# Mutating a minibinder against a Ralstonia DUF159 family protein

The target is a DUF159 family protein from Ralstonia.

Target sequence: MSGDTGVNPVPVDAIYEPCYESGRNVRHKIWIKGQTEFGIAGIWHTWTSPEGGPPRYAFAMLTLNADDHAIFKRMHKPTNPDGSPKEKRGVVMLARDKWDAWLSCRDPEVARIFLSLYPAELMDAEPAPANPKSGQPRTPPPASGDLF

Starting binder sequence: GLPSEDEMREMLRFIVSGFSSRMIMYGFGLVLEYMEEEGISDPRILMYAWYLLMKRLYDRGVYDDDEITYEELRRRLRDVMREVLEEAEEEARQ

The predicted pose of the binder on its target:
Amino acid sequence: MSGDTGVNPVPVDAIYEPCYESGRNVRHKIWIKGQTEFGIAGIWHTWTSPEGGPPRYAFAMLTLNADDHAIFKRMHKPTNPDGSPKEKRGVVMLARDKWDAWLSCRDPEVARIFLSLYPAELMDAEPAPANPKSGQPRTPPPASGDLF
Amino acid sequence: GLPSEDEMREMLRFIVSGFSSRMIMYGFGLVLEYMEEEGISDPRILMYAWYLLMKRLYDRGVYDDDEITYEELRRRLRDVMREVLEEAEEEARQ
């Protein structure tokens, strides 16, 4: 394990993933029933590169195999480019009442207890357009050099 | 100035809930790469530049593309990356 590791849920009201059940990408909204806010398990950490130089920051979302998860197995393409079945991954979601325990966990073995996919029967998913730009505290300047 | 703690939390919420995990990590990696090239290490500049980049991707509908590669994204965003870093550094001086 590299240097410092932060354990910090990211509060959201939903997450979004592409769903190809129809044969094309249809964006899907995914959430926990009855919760207006839940946490996404993410890790901030810092380490010094083997080449030296300034400390680096990394962010990673925690994912787990979701081949048997009724919601997450529906997301992304069903097959790899070679036609073989694609492993499905799900994002680790933390109900609001677990945030304090997650944030205060100092023991890596205890932290692993939180590493499970939220029960699909307590979740929902539906086709949805792009999320509104709520929660954007500042208007970015207009792009120059056009993105695409 | 640079975002407050409350503003950074809302920026992170936008990023995490607005994109697929692949695009989140690609955007983060690009900002880090450019910051390293410029010798910038302030994490508040990182957060704000990352937000500015992801906002531009979102406005263009580039938030859950399973086909784009990191290298293609890097090539297409070179000018945008300079702009977002320049803005974040300017805010840091205020």

All structures and binding effects described here come from computation, and none was measured.

Design 1. Applied to the starting binder, Phe14Val was predicted to be roughly binding-neutral. The mutation replaced an aromatic ring in helix 1 with a small branched side chain. Neither version could be placed on the target with confidence, so there were no reliable contacts to compare. The starting sequence remained the working design.

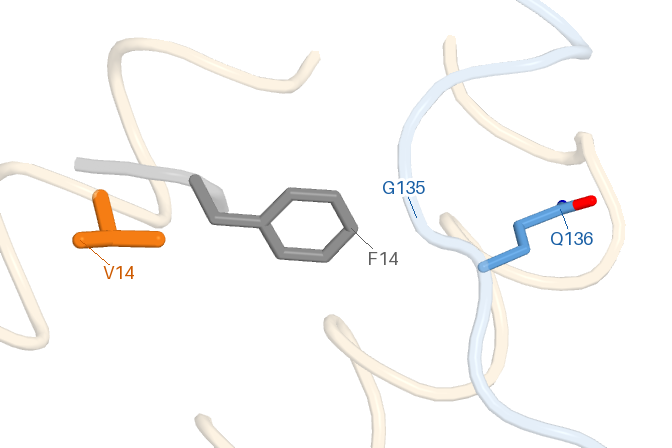
Phe14Val is shown with target Gly135 and Gln136; in the close-ups, the old side chain is gray, the new one orange and the target's residues blue. Here and below, any dashes link polar atoms that lie close in one sampled model; the discussion ignores those that don't recur across predictions.

Design 2. Under the Ser17Gly variant, interaction with the target was predicted to be favored. The binder now took up a defined position, with Gly17 in helix 1 just grazing target Val12, Ala14 and Tyr16. Glycine has only a hydrogen for a side chain, so it may have let the helix approach more closely than serine allowed. This became the working design.

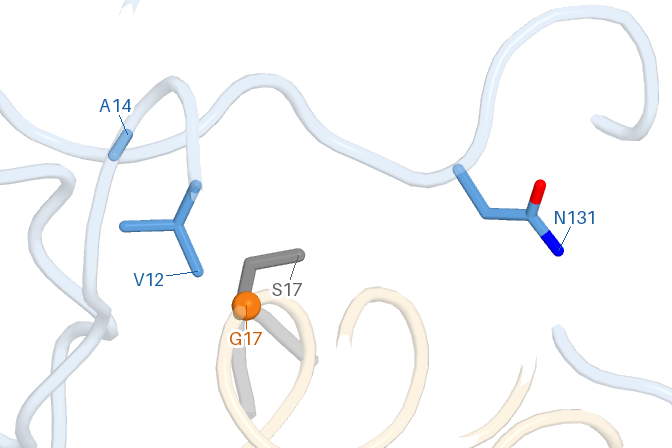
Ser17Gly is shown with target Val12, Ala14 and Asn131.

Design 3. With Phe28Tyr + Met47Phe, the binder was predicted to bind the target worse. Phe28 in helix 2 had rested against target Trp44, Ala58 and Phe59, and Met47 in helix 3 had also touched Trp44. After the mutations, the binder's placement became uncertain. An added hydroxyl or a rigid ring in place of flexible methionine could each have disturbed this hydrophobic patch. Neither mutation was kept.

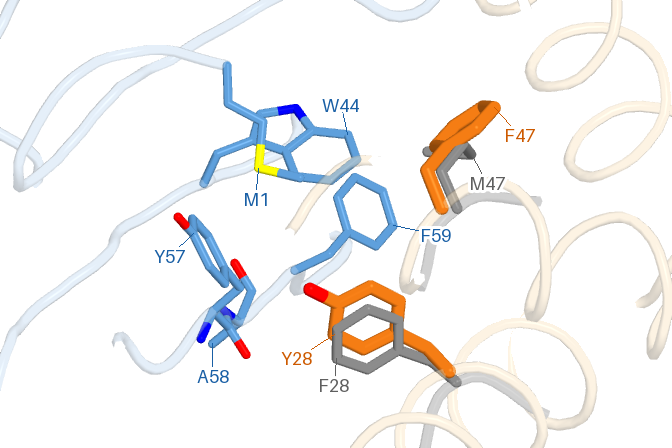
Phe28Tyr + Met47Phe is shown with target Trp44, Tyr57, Ala58 and Phe59.

Design 4. Applied to the working design, Glu5Asp + Leu73Met was predicted to disfavor binding. Glu5 in helix 1 had made no lasting contact with the target, whereas Leu73 in helix 4 had lain against target Phe148. The variant had no dependable binding arrangement. Methionine may have fitted the ring less well, but aspartate is also a poorer helix former than glutamate, so either could have been responsible. Both were dropped.

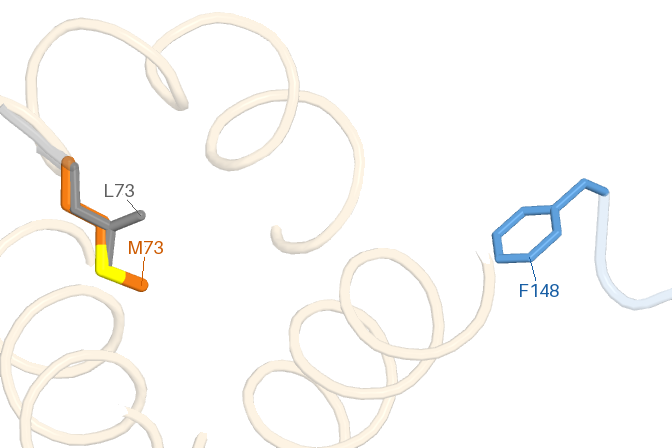
Leu73Met is shown with target Phe148.

Design 5. Under the Glu5Phe + Arg13Phe variant, interaction with the target was predicted to be strongly disfavored. Arg13 in helix 1 had leaned on target Pro11 and formed a salt bridge with target Glu37, a charge pairing that phenylalanine cannot make. The other ring went where Glu5 had had no steady partner. The model no longer settled on a placement, plausibly because of the lost salt bridge, though the two mutations were not separated. The working design stood.

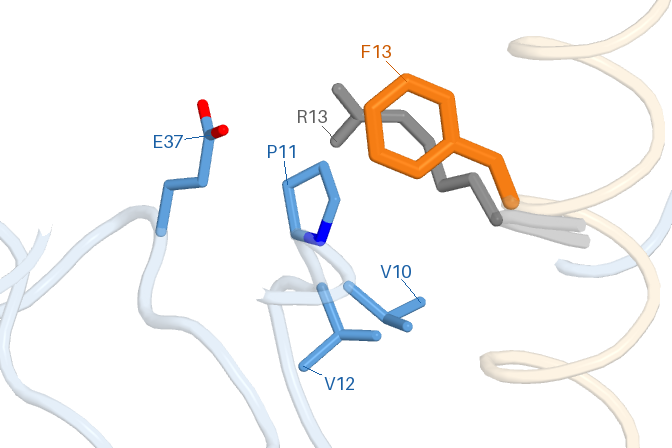
Arg13Phe is shown with target Val10, Pro11, Val12 and Glu37.

Design 6. With Ser21Asp + Arg22Phe, the binder was predicted to bind less well. In helix 2, Ser21 had hydrogen-bonded to target Glu17 through both its side chain and its backbone, and had touched target Met61. Arg22 had sat near the like charge of target Lys86. Removing that repulsion might have helped, but aspartate would bring a new one beside Glu17. No reliable complex emerged, and the pair was discarded.

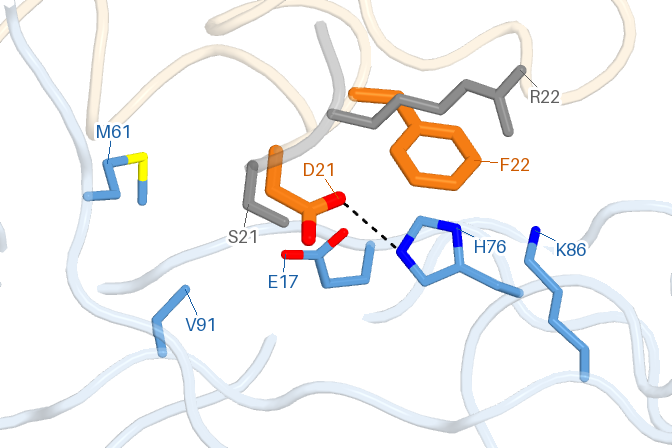
Ser21Asp + Arg22Phe is shown with target Glu17, Met61 and Lys86.

Design 7. Applied to the working design, Met8Trp + Val16Leu was predicted to weaken binding. Both positions are in helix 1. Met8 had had no consistent target contact, while Val16 had nestled among target Val10, Val12 and Ile40. Leucine might have overfilled that space, or the bulky tryptophan might have disturbed the binder itself. With the variant's position unresolved, these explanations could not be told apart, and neither mutation was retained.

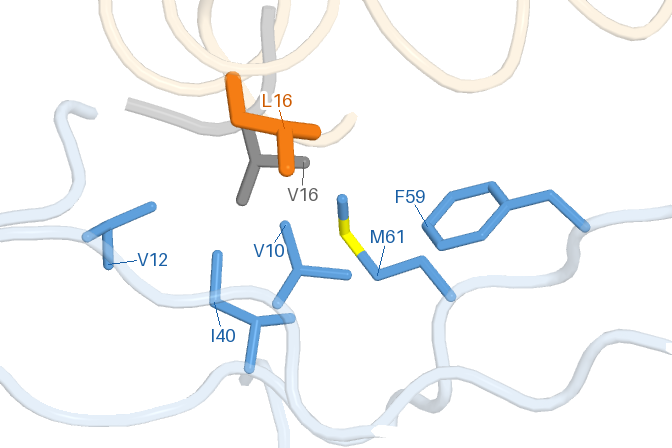
Val16Leu is shown with target Val10, Val12 and Ile40.

Design 8. Under the Leu32Gln + Pro43Glu variant, interaction with the target was predicted to be strongly favored. Leu32 in helix 2 had only brushed target Tyr57, whereas Gln32 lay against it and hydrogen-bonded to its backbone. In helix 3, Glu43 kept proline's contact with Tyr57 and added a hydrogen bond from its own backbone, which suits a residue that has the amide hydrogen proline lacks. Binder Phe28 also reached Tyr57, although Ser21 lost its backbone bond to target Glu17. Better anchoring around Tyr57 probably explained the gain, and the pair entered the working design together.

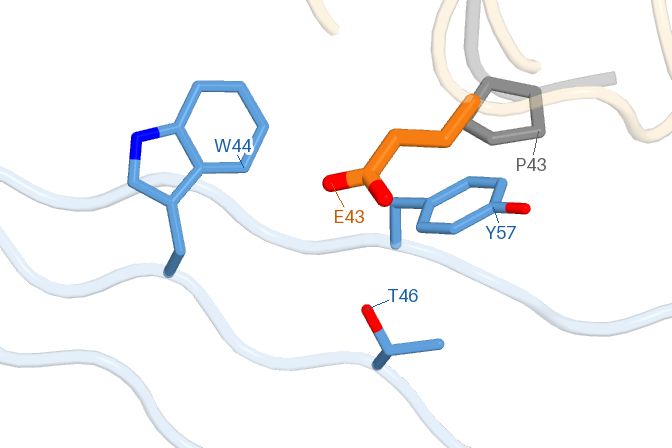
Pro43Glu is shown with target Trp44, Thr46 and Tyr57.

Design 9. With Arg13Asn + Ser20Asn, the binder was predicted to bind far worse. Arg13 had contacted target Pro11 and Glu37, and Ser20, in the loop after helix 1, had sat against target Glu17. The variant could not be positioned reliably. Asparagine is short and uncharged and cannot replace arginine's salt bridge. Together with design 5, this suggested that Arg13 mattered, although both designs carried a second mutation. The pair was set aside.

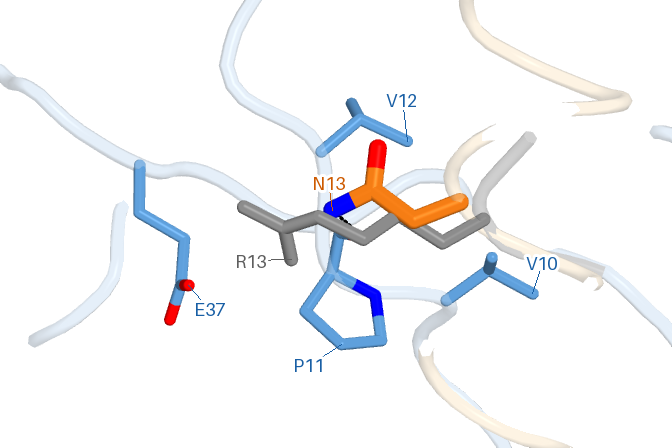
Arg13Asn is shown with target Val10, Pro11, Val12 and Glu37.

Design 10. Applied to the working design, Ser21Thr was predicted to favor binding. Thr21 kept serine's side-chain hydrogen bond to target Glu17, regained the backbone bond, and nestled against target Met61 and Val91. Elsewhere, binder Ser41 came to touch target Pro54. Threonine seemed to suit this mixed site by offering a hydroxyl to the acid and a methyl group to the hydrophobic neighbors. The mutation was carried forward.

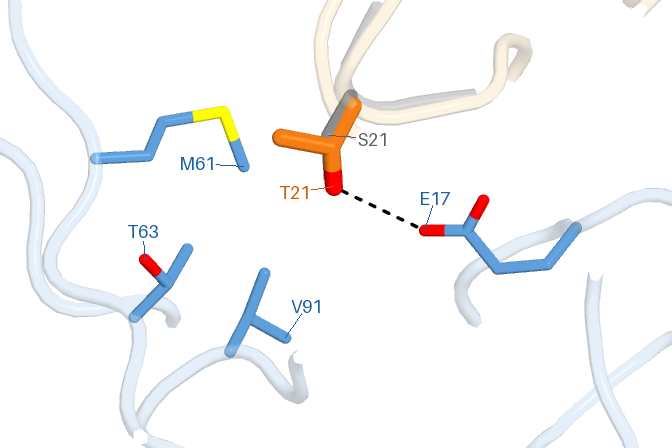
Ser21Thr is shown with target Glu17, Met61, Thr63 and Val91.

Design 11. Under the Glu36Gln + Asp66Leu variant, interaction with the target was predicted to be disfavored. In helix 2, the salt bridge from Glu36 to target Arg56 became a neutral hydrogen bond. Asp66, in a loop, had touched and hydrogen-bonded to target Tyr20, His76 and Lys77, and had formed a salt bridge with Lys86. Leu66 held none of these contacts, and binder Asp64 lost its backbone bond to target Asn25. Both acids appeared well matched to basic surroundings, though their separate contributions were unknown. The working design kept them.

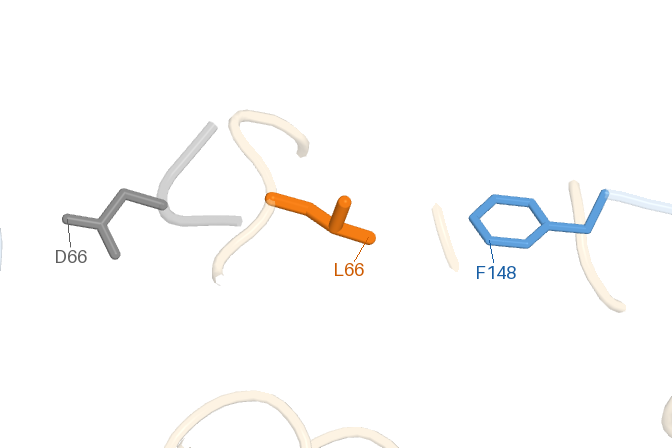
Asp66Leu is shown with target Phe148, with the old binder laid onto the new pose.

Design 12. With Leu12Trp, the binder was predicted to bind much worse. Leu12 in helix 1 had fitted against target Val10 and Phe59. Tryptophan kept both contacts and reached target Trp44, while binder Arg9 and Gln32 gained contact with target Pro11 and Tyr57, respectively. These additions did not explain the result; the large ring may have been accommodated only with strain. Leucine stayed.

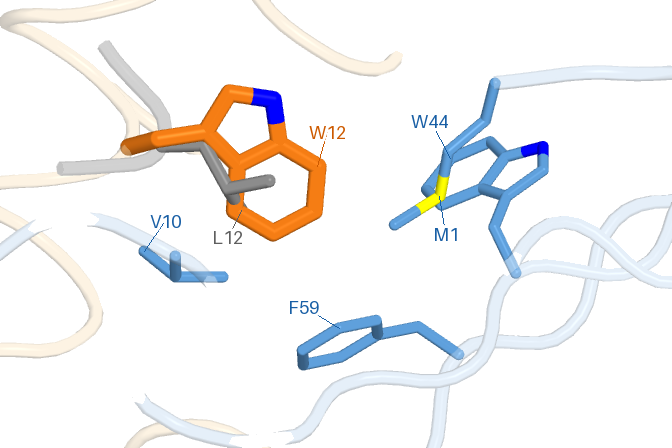
Leu12Trp is shown with target Val10, Trp44 and Phe59.

Design 13. Applied to the working design, Leu12Ala was predicted to disfavor binding strongly. Alanine scarcely reached target Val10 and lost Phe59 altogether. Binder Leu46 gained contact with target Trp44, but Thr21 lost its backbone bond to target Glu17, and Asp66 loosened its hold on target Tyr20 and Lys77. With both a larger and a smaller residue faring poorly, position 12 appeared to need a side chain of about leucine's size, and leucine was again retained.

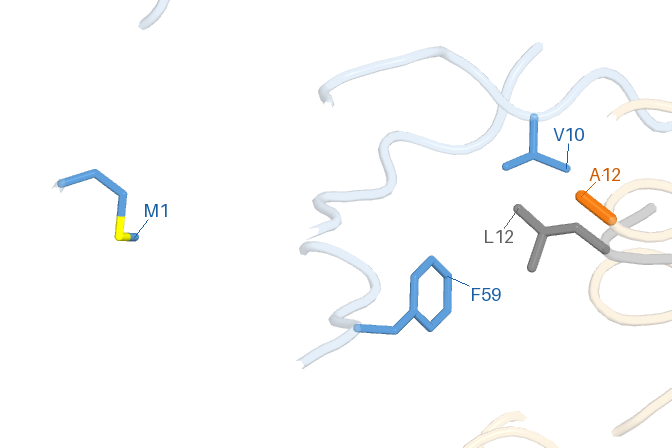
Leu12Ala is shown with target Val10 and Phe59.

Design 14. Under the Glu5Ile variant, interaction with the target was predicted to be weakened. Glu5 had only skimmed target Met1, and Ile5 found no steady partner. Binder Leu12, Gln32 and Glu36 gained contact with target Trp44, Tyr57 and Arg56, respectively, while Glu43 lost its hydrogen bond and packing with Trp44. The local contacts offered little explanation, so the effect may have been indirect. The mutation was not adopted.

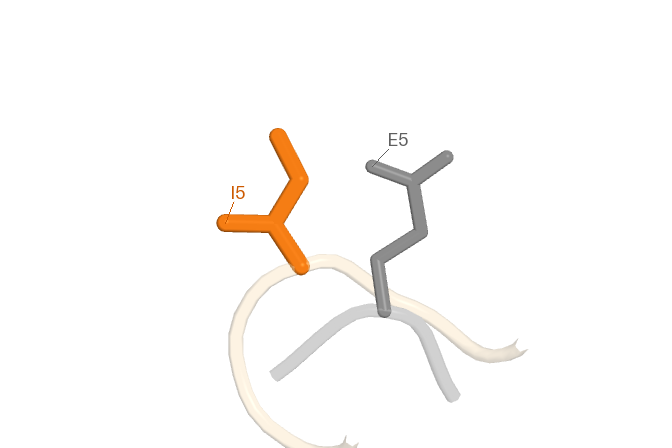
Glu5Ile is shown with the old binder laid onto the new pose and no target residue close enough to draw.

Design 15. With Gly18Phe + Thr21Asn, the binder was predicted to bind worse. Phe18 in helix 1 kept glycine's backbone hydrogen bond to target Arg27 and added contact with target Tyr16. Binder Ser20 also gained a backbone bond to Tyr16, and Gln32 touched target Tyr57. Asn21, however, kept only target Met61, losing Val91 and the hydrogen bonds to Glu17. That loss was the likelier cause, although the phenylalanine was not tested alone. Both mutations were left behind.

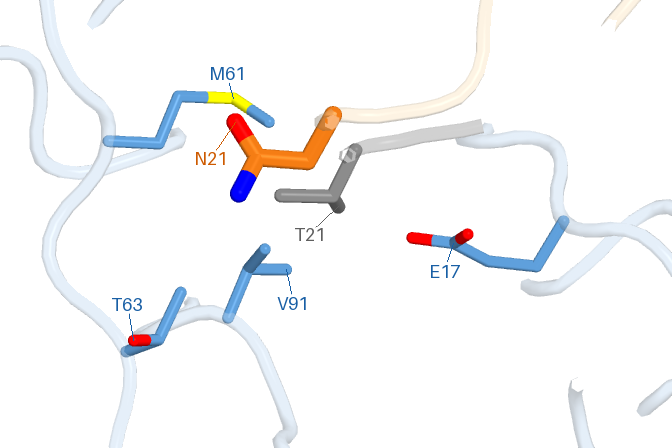
Thr21Asn is shown with target Glu17, Met61, Thr63 and Val91.

Design 16. Applied to the working design, Leu2Ile was predicted to disfavor binding. Neither residue, in the binder's N-terminal loop, made a lasting contact with the target. Binder Arg9 and Trp50 gained contact with target Pro11 and Trp44, respectively, but Leu12 left target Val10 and Phe59, and Glu43 lost its backbone bond to target Tyr57. Why so mild a mutation shifted these contacts was unclear. The working design was unchanged.

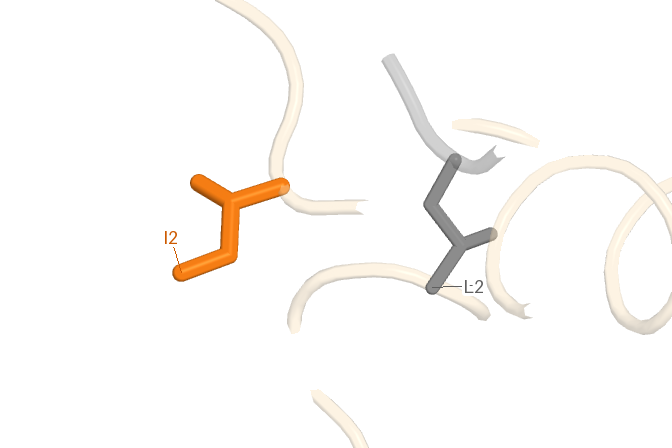
Leu2Ile is shown with the old binder laid onto the new pose and no target residue near enough to draw.

Design 17. Under the Glu36Arg variant, interaction with the target was predicted to be heavily disfavored. The salt bridge to target Arg56 gave way to two positive charges side by side. Binder Glu43 also lost its contacts with target Trp44 and its backbone bond to Tyr57. Repulsion probably unsettled this part of the interface. This single mutation supported the preference for an acid at position 36 that design 11 had suggested, and glutamate was kept.

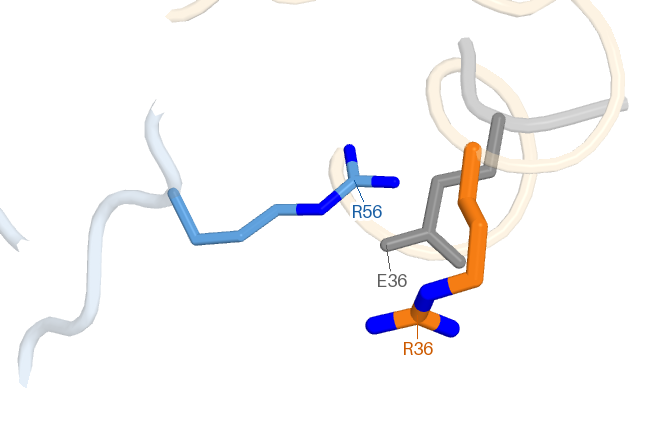
Glu36Arg is shown with target Arg56.

Design 18. With Gly18Thr + Ile68Val, the binder was predicted to bind the target better. Thr18 preserved the backbone hydrogen bond to target Arg27, and loop position 68 had no steady target contact before or after. Binder Glu43 lost its backbone bond to target Tyr57, so the contacts did not account for the gain. Replacing a flexible glycine might have steadied helix 1, but neither mutation could be credited alone. Both joined the working design.

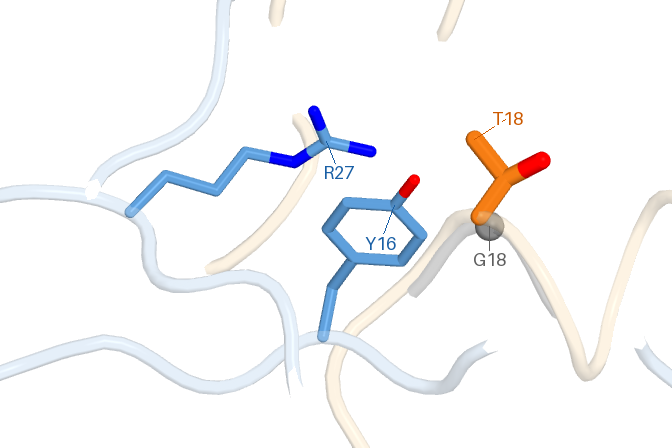
Gly18Thr is shown with target Tyr16 and Arg27.

Design 18 was the best overall, carrying Ser17Gly + Gly18Thr + Ser21Thr + Leu32Gln + Pro43Glu + Ile68Val. It was predicted to bind far better than the starting binder, with a confidently modelled interface.

Final binder sequence: GLPSEDEMREMLRFIVGTFSTRMIMYGFGLVQEYMEEEGISDERILMYAWYLLMKRLYDRGVYDDDEVTYEELRRRLRDVMREVLEEAEEEARQ

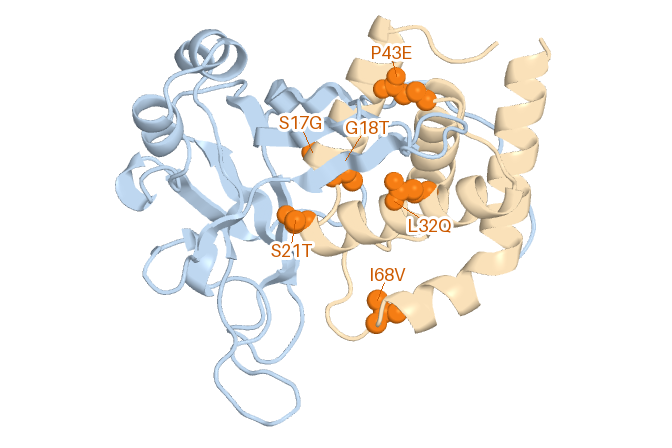
The whole final complex is shown with the target in pale blue, the binder in pale orange and the side chains that differ from the start as orange spheres.

On the target's strands, the predictions favored a well-fitted hydrophobic surface: binder Leu12 against target Val10 and Phe59, Val16 among Val10, Val12 and Ile40, and Phe28 and Met47 against Trp44. They also favored glycine at binder position 17 and threonine at 21, whose hydroxyl met target Glu17 while the residue rested on Met61 and Val91. Gln32 and Glu43 were favored as a pair beside target Tyr57, with glutamine bonding to its backbone.

Around this surface, the predictions favored complementary charge: binder Arg13 opposite target Glu37, and Glu36 opposite Arg56. In the final model, binder Asp66 and Glu67 met target His76 and Lys77. Binder Glu7, Tyr51, Tyr58 and Tyr63 engaged the target loop from Ala130 to Arg138, and Val62, Leu73 and Arg76 surrounded target Phe148, although none of these contacts was tested by a single mutation.

The predictions argued most clearly against a much larger or smaller residue at binder position 12 and a positive charge at 36. From paired mutations, they also cautioned against removing Arg13 or Asp66, or placing aspartate or asparagine at 21. Even positions 2 and 5, with little or no target contact, fared better with their original leucine and glutamate than with isoleucine.